# Shaping a nanobody against a cofactor biosynthesis protein

Our target is a dinitrogenase iron-molybdenum cofactor biosynthesis domain-containing protein from Methanobacteriales, possibly just one domain of it.

Target sequence: MKIAVATSDQVNTDHFGRAKGFAIYQWDGDELEFVEYLPTNINPEEKHQWQKGLSILGDCEVIIAAQVGMKAKYGIKKANLKLVEEEGTVEEVLERFIKHEKFMSNL

Starting nanobody: QVQLQESGGGLVQAGGSLRLSCAASGNPVSNMHVGWYRQAPGKEREFVAGIWASVITYADSVKGRFTISRDNAKNTVYLQMNSLKPEDTAVYYCAALEDDGDEVYWGQGTQVTVSS

Predicted complex (target, then binder):
């Protein structure tokens, strides 16, 4: 499972459409591994920049962001991606997401 | 200690609707992973739907027919079941896992029976 976390400083989650990039992680059901940081070249002062972010996520299955605008939510849904809107550090939000995946599967 | 009480089960005709409630005490539902599971006679318990923070997940067999929701003021999680089929007949259980805990808490279950 590939997970993309919207982040500008690689410490905190950020707004999907304004983040400077995405931290990409691979989760195999047991181990979480950092893969790469993908810069988006987003200009936060320009409108409709969320499409640039979405275009670089390739084979990701899950997107984590602190906030997501309504148009971006629609685009993520049409791309068949799971969206997690969760504030916090990248580490904290990934921990909570993995805990939830394990909760749903361990019954 | 978290306690969960399910309600809203019963007998309904195929194509009908029911709403299940899971009332929680001991921790706010906003601080928990909450899920609905079901077990039909002679079958293993299976996941139905889950809610945590902004994340909602459905089993493929119920997508488009069932809706999970949360009311934080009432500390209750709901399962709206529409377009019910006989194969949805089961005991439905609410389960919860606290964000900072390791133990899954279970309700007693509520029977749903869908007649053709």
């Amino acid at each position: 499972m590939k997970i993309a976390v919207a982040t500008s400083d690689q410490v905190n989650t950020d707004h999907f459409g304004r983040a400077k990039g995405f931290a990409i992680y691979q989760w195999d059901g047991d181990e979480l591994e950092f893969v790469e940081y993908l810069p988006t070249n987003i200009n936060p002062e320009e409108k409709h920049q969320w499409q640039k972010g979405l275009s670089i996520l390739g084979d990701c299955e899950v997107i984590i962001a602190a906030q997501v605008g309504m148009k971006a939510k629609y685009g993520i849904k049409k791309a068949n991606l799971k969206l997690v809107e969760e504030e916090g550090t990248v580490e904290e939000v990934l921990e909570r997401f993995i805990k939830h995946e394990k909760f749903m599967s361990n019954l | 200690q978290v306690q969960l009480q399910e309600s809203g089960g019963g007998l309904v005709q195929a194509g009908g609707s029911l709403r299940l409630s899971c009332a929680a005490s001991g921790n706010p539902v906003s601080n928990m992973h909450v899920g609905w599971y079901r077990q039909a006679p002679g079958k293993e318990r299976e996941f139905v739907a889950g809610i945590w923070a902004s994340v909602i997940t459905y089993a493929d067999s119920v997508k488009g027919r069932f809706t999970i929701s949360r009311d934080n003021a009432k500390n209750t999680v709901y399962l709206q079941m529409n377009s019910l089929k006989p194969e949805d007949t089961a005991v439905y259980y609410c389960a919860a896992l606290e964000d900072d805990g390791d133990e899954v808490y279970w309700g007693q279950g509520t029977q749903v029976t869908v007649s053709s």

The target site combines a helical face (Arg96, Phe97, Lys99, His100, Phe103 and Met104), a strand running from Lys82 to Glu86, and the loop residue Leu107. Numbering is sequential along each chain and follows no antibody scheme.

At the start, the binder's CDR1 loop sets His33 against the helix, CDR2 spans helix and strand, and CDR3 meets target Lys99 and Phe103. Framework residues cover the end of the helix. Every structure and binding outcome here is a computer prediction, with nothing measured at the bench.

## Val55→Leu and Glu98→Pro

Could Val55→Leu with Glu98→Pro give the binder a tighter hold? Yes, the predicted hold is tighter. In CDR2, the longer leucine keeps the contact with target Val84 and also reaches Lys82. In CDR3, Pro98 gains a backbone hydrogen bond to target Lys99, which the glutamate only grazes. Either replacement could be responsible, and this mutant becomes the current lead.

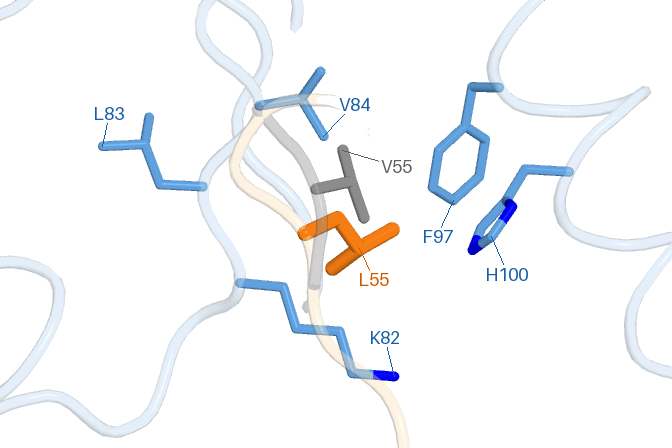
Binder Val55→Leu near target Lys82, Val84 and Phe97, with the old side chain gray, the new one orange and target residues blue. Here and below, any dashes link polar atoms that lie close in one sampled model; the text follows the consensus of the predictions, so the two can differ.

## Val34→Thr, Gly50→Asp and Asp99→Glu

Should we expect Val34→Thr, Gly50→Asp and Asp99→Glu to leave binding intact, or change it? They change predicted binding, much for the worse, and the mutant cannot be placed reliably. In the current lead, Val34 skims target Phe103, Gly50 has no lasting contact, and the Asp99 backbone bonds to target Lys99. New polar groups may disturb the nanobody's own packing, but we cannot single out a culprit.

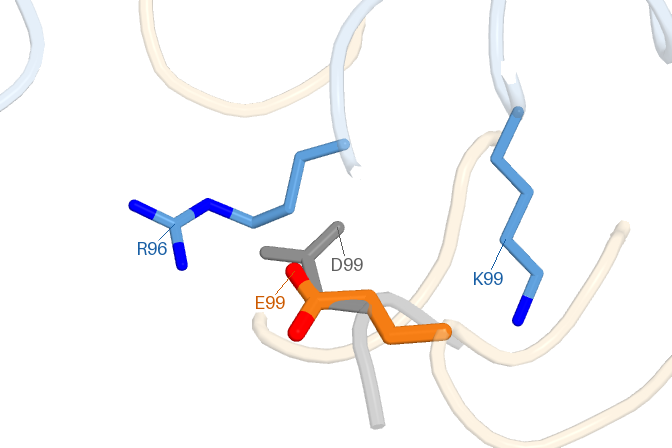
Binder Asp99→Glu beside target Arg96 and Lys99.

## Asp99→Phe

Is Asp99→Phe an upgrade over the current lead? Yes, it is a predicted upgrade, and we carry it forward. This CDR3 position keeps its backbone bond to target Lys99, while the new ring lies against target Arg96, plausibly because aromatic faces suit arginine's flat, charged group.

Nearby, binder Asp102 gains a salt bridge to target Lys99, and Pro98 loses its bond there. Binder His33 shifts from target Lys99 to Arg96, bonding to its backbone.

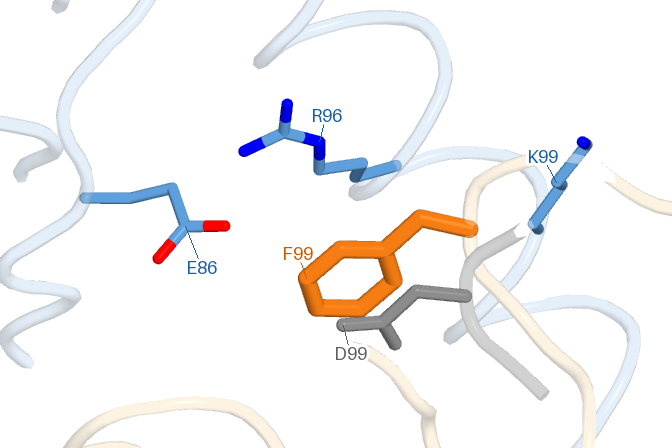
Binder Asp99→Phe with target Glu86, Arg96 and Lys99.

## His33→Ser

Does the His33→Ser mutant gain or lose affinity? It loses a great deal of predicted affinity. Serine still bonds to target His100 and touches Phe103, but lets go of Arg96. Although CDR3 picks up contact with target His100, CDR2 loses contacts with target Val84, Glu85 and Met104. The histidine ring therefore seems to help seat the whole binder.

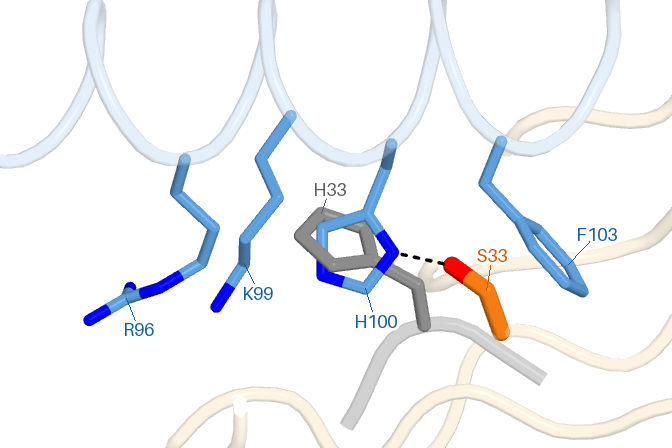
Binder His33→Ser among target Arg96, Lys99, His100 and Phe103.

## Pro98→Leu

What is your call on Pro98→Leu: keep, cut or indifferent? Cut, because modelled binding worsens. Both residues only brush target Lys99, so the contacts do not explain it. Proline restricts the backbone and may hold CDR3 in a useful shape.

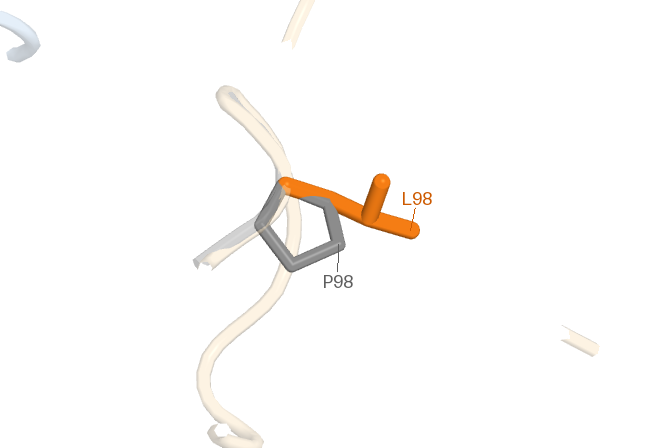
Binder Pro98→Leu, with no target residue near enough to draw.

## Asp100→Thr

If we introduce Asp100→Thr, what happens to binding? Predicted binding stays put. Either residue at this CDR3 position makes only glancing contact with target Lys99, suggesting that the negative charge contributes little. The current lead retains Asp100.

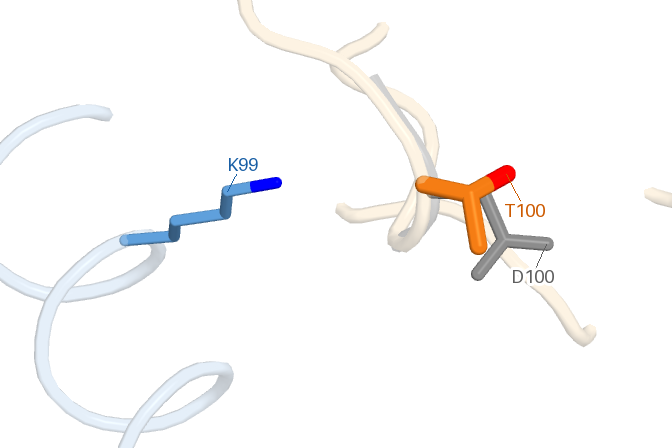
Binder Asp100→Thr near target Lys99.

## Ser54→Ile and Thr57→Ser

Could Ser54→Ile with Thr57→Ser tighten the hold? No, the predicted hold is far looser, with no dependable binding arrangement. In the current lead, Ser54 hydrogen-bonds to the target backbone at Leu83 and Glu85, and Thr57 rests on target Met104. Isoleucine has no hydroxyl to offer the strand, and serine lacks threonine's methyl group, so both CDR2 replacements may cost something.

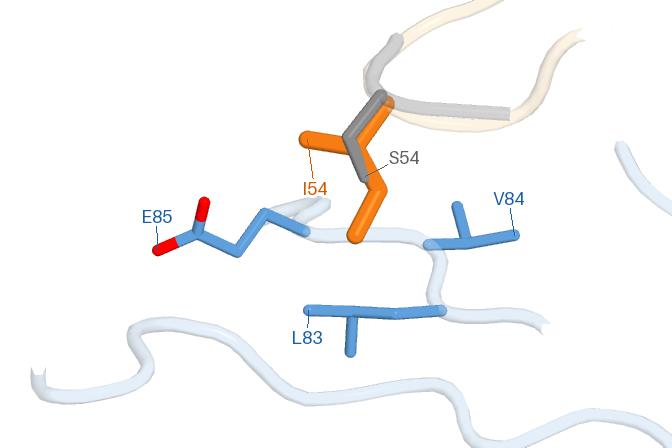
Binder Ser54→Ile, laid onto the earlier design's pose, beside target Leu83, Val84 and Glu85.

## Leu55→Ser and Pro98→Glu

Do Leu55→Ser and Pro98→Glu leave binding intact, or change it? Computed binding changes sharply for the worse, and the mutant's placement is uncertain. Small, polar serine is probably a poor substitute for leucine against target Lys82 and Val84, while the return to glutamate removes proline's restraint on CDR3. Their shares of the loss are unknown.

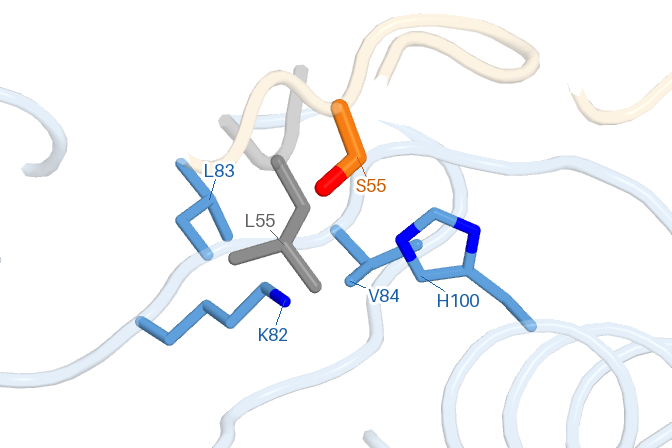
Binder Leu55→Ser with target Lys82, Leu83, Val84 and His100.

## Ala95→Ser and Ala96→Leu

Is Ala95→Ser with Ala96→Leu an upgrade? No, the prediction is a sideways move, and neither is kept. At the base of CDR3, Ser95 meets target Phe103 as alanine does, and binder position 96 still hardly reaches that ring. Elsewhere, binder His33 and Pro98 regain contact with target Lys99, perhaps offsetting the loss of the Asp102 salt bridge and of His33's bond to target Arg96.

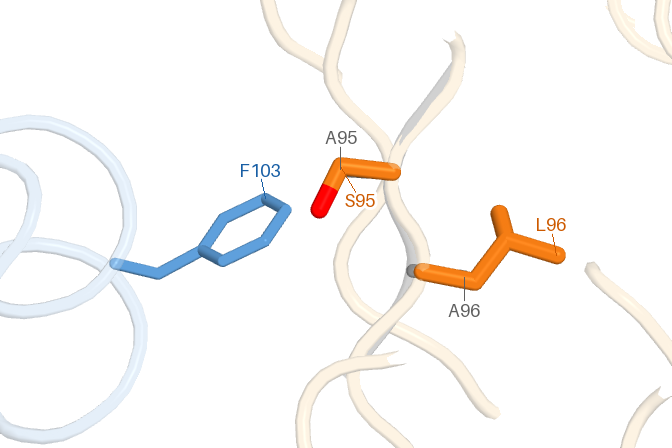
Binder Ala95→Ser and Ala96→Leu near target Phe103.

## Asn31→Arg, Trp52→His and Ile56→Glu

Does a mutant carrying Asn31→Arg, Trp52→His and Ile56→Glu gain or lose affinity? It gains predicted affinity and becomes the current lead. In CDR2, Trp52 covers target Val84, Arg96, Phe97 and His100. The smaller histidine keeps only Arg96 and His100 of these, but adds a hydrogen bond to target Glu86.

Binder position 56 has no stable contact before or after, while Arg31 brings a previously unengaged CDR1 position near target Arg96, where like charges should repel. Binder His33 and Pro98 regain target Lys99, as the Asp102 salt bridge and His33's bond to target Arg96 disappear. The Glu86 bond is a tempting explanation, but no mutant isolates it.

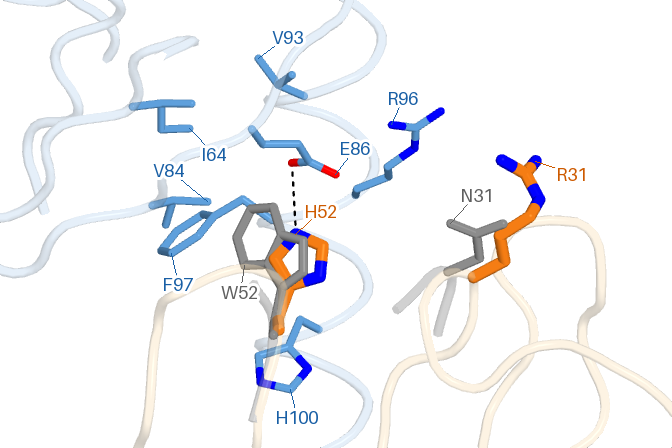
Binder Trp52→His and Asn31→Arg with target residues including Val84, Glu86, Arg96 and His100.

## Thr57→Met

Keep, cut or indifferent on Thr57→Met? Cut, as predicted binding worsens greatly. Methionine retains target Met104 and reaches Lys82, binder Tyr37 gains a bond to the target Met104 backbone, and binder Arg31 no longer sits near target Arg96. These changes look favorable and do not account for the loss. This CDR2 position may need a short, branched side chain.

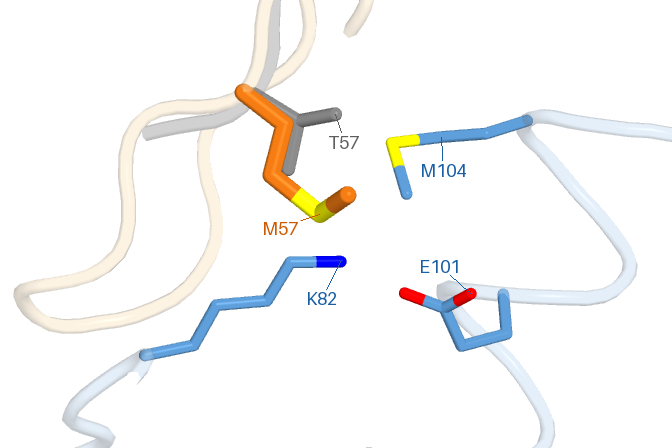
Binder Thr57→Met with target Lys82, Glu101 and Met104.

## Gly35→Met

What happens to binding when we introduce Gly35→Met? It is predicted to decrease. Glycine in CDR1 scarcely meets target Phe103, whereas methionine presses against target His100, Phe103 and Met104. Added contact need not mean a better fit, and glycine may be leaving room that the helix needs.

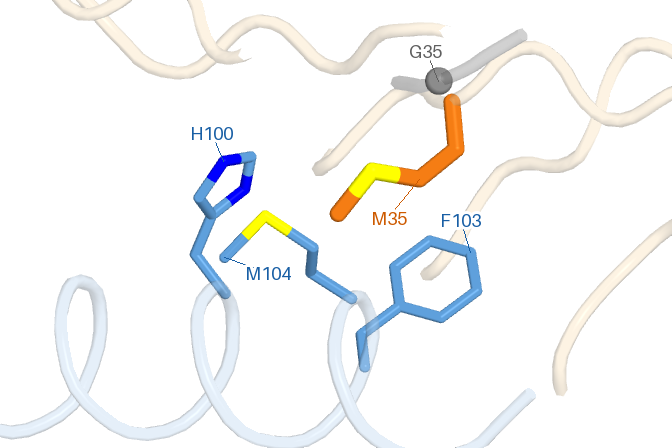
Binder Gly35→Met facing target His100, Phe103 and Met104.

## Ser54→Gly and Leu55→Arg

Could Ser54→Gly with Leu55→Arg give a tighter hold? No, the modelled hold is looser. Arginine preserves leucine's contacts, by now target Lys82, Val84 and Phe97, and adds target Val62 and a salt bridge to Glu101. Glycine, however, gives up serine's hydrogen bonds to the strand. That loss may outweigh the additions, or arginine may itself be unwelcome on this largely nonpolar patch.

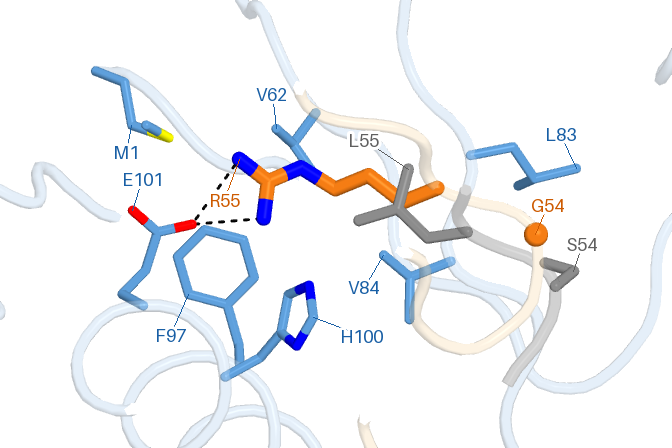
Binder Leu55→Arg and Ser54→Gly with target residues including Val62, Leu83, Val84, Phe97 and Glu101.

## Ser54→Asn and Leu55→Arg

Should we expect Ser54→Asn with Leu55→Arg to leave binding intact, or change it? The predicted change is much for the worse. Asparagine touches target Glu85 and bonds to its backbone, but loses the Leu83 bond. Arginine again pairs with target Glu101, this time without leucine's packing. A salt bridge apparently cannot make up for a close fit along the strand.

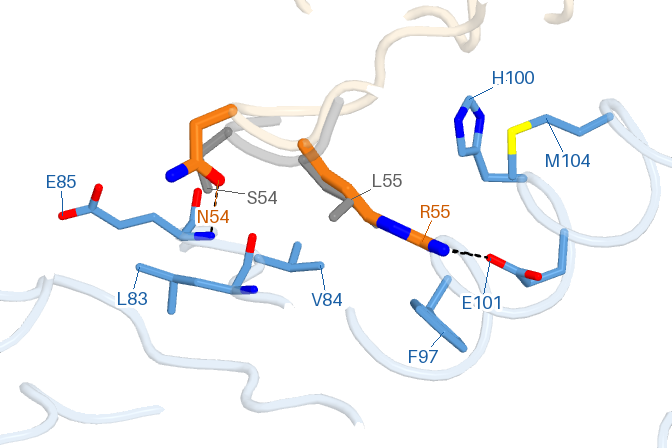
Binder Leu55→Arg and Ser54→Asn with target residues including Leu83, Glu85, Phe97 and Glu101.

## Ser54→Phe

Is Ser54→Phe an upgrade over the current lead? No, it is a predicted downgrade. Phenylalanine loses the backbone bonds to target Leu83 and Glu85 and merely grazes the latter. Because this replacement comes alone, it is our clearest sign that a small hydroxyl side chain suits the strand.

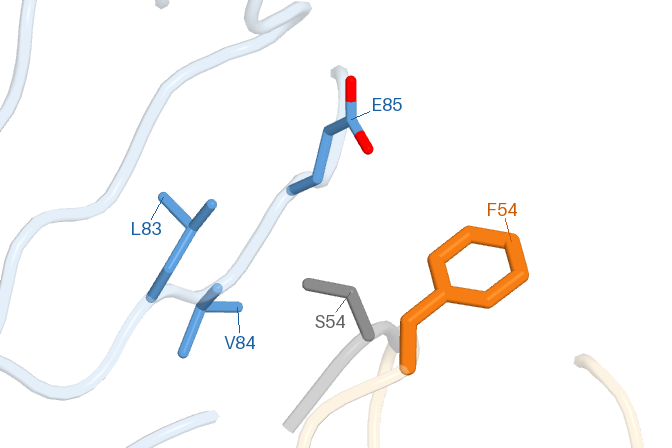
Binder Ser54→Phe beside target Leu83, Val84 and Glu85.

## His33→Tyr and Leu55→Thr

Does the mutant with His33→Tyr and Leu55→Thr gain or lose affinity? It loses heavily in predicted affinity, and no trustworthy complex emerges. Tyrosine may be too large where histidine nestles among target Arg96, Lys99, His100 and Phe103. Threonine may be too short and polar to cover target Lys82, Val84 and Phe97. We cannot separate these effects.

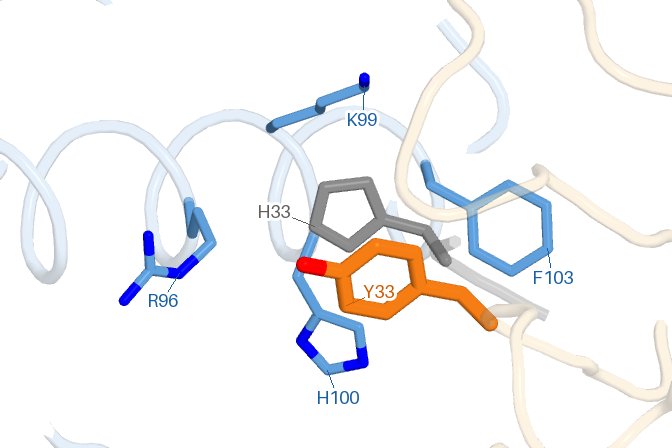
Binder His33→Tyr among target Arg96, Lys99, His100 and Phe103.

## Ala95→Gly

How would you call Ala95→Gly: keep, cut or indifferent? Indifferent, since computed binding is flat, and alanine stays. Removing its methyl group nearly ends this position's contact with target Phe103. Other binder residues around that ring, including Leu97 and Val104, may suffice.

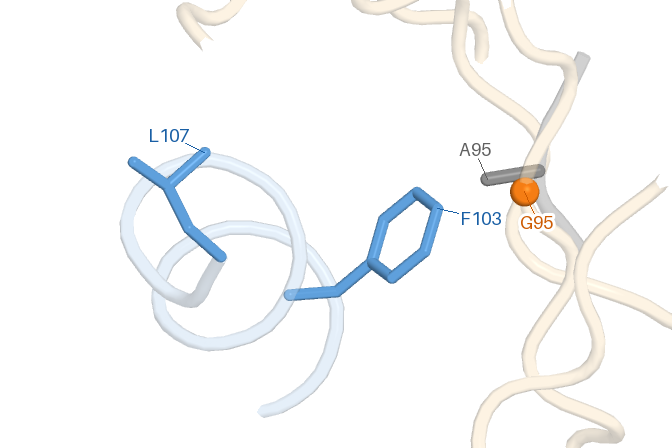
Binder Ala95→Gly near target Phe103 and Leu107.

## Ser54→Pro and Phe99→Leu

If we introduce Ser54→Pro and Phe99→Leu, what happens to binding? Predicted binding decreases steeply, leaving the mutant without a reliable position on the target. Proline removes the hydroxyl facing the target strand and may bend CDR2, while leucine removes the aromatic face against target Arg96. Either or both could matter.

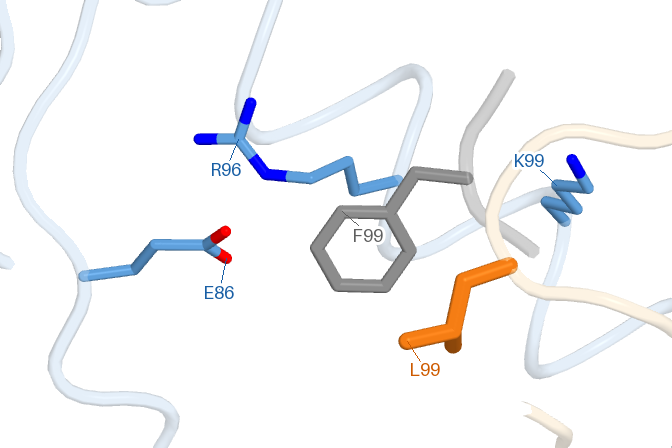
Binder Phe99→Leu with target Glu86, Arg96 and Lys99.

## What this target wants from a binder

The best design overall carries Asn31→Arg, Trp52→His, Val55→Leu, Ile56→Glu, Glu98→Pro and Asp99→Phe. It is predicted to bind far better than the starting nanobody, although confidence in its interface is only moderate.

Final sequence: QVQLQESGGGLVQAGGSLRLSCAASGNPVSRMHVGWYRQAPGKEREFVAGIHASLETYADSVKGRFTISRDNAKNTVYLQMNSLKPEDTAVYYCAALPFDGDEVYWGQGTQVTVSS

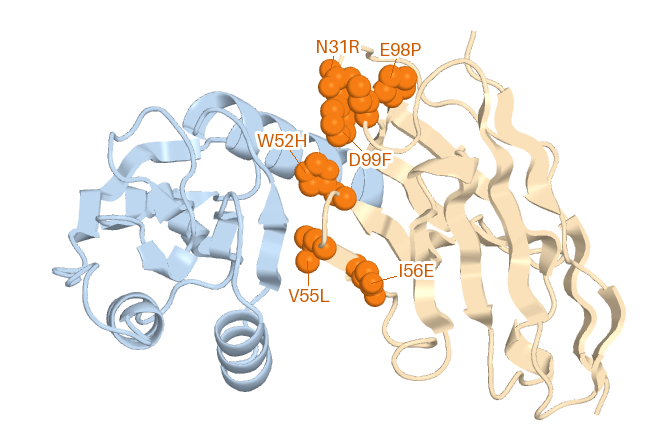
The whole final complex, with the target pale blue, the binder pale orange and side chains that differ from the start as orange spheres.

Along the target strand, the predictions favor a small hydrogen-bonding residue, binder Ser54, against the backbone of Leu83 and Glu85. Beside it they favor nonpolar Leu55 over target Lys82, Val84 and Phe97, and His52 within bonding reach of target Glu86, though both preferences rest on combined replacements.

Along the helix, they favor binder His33 bonded to target His100, an aromatic Phe99 against target Arg96, and a CDR3 containing Pro98 that presents its backbone to target Lys99. Compact binder Thr57 suits target Met104. The framework aromatics Tyr37, Phe47 and Trp106 meet the target from Phe103 to Leu107, but no replacement tests them.

Binder positions 95, 96 and 100 tolerate the replacements tried. The predictions argue against replacing His33 or Ser54, giving up Pro98, making position 55 polar or charged, or putting a long side chain such as methionine at 35 or 57, even when it adds contacts.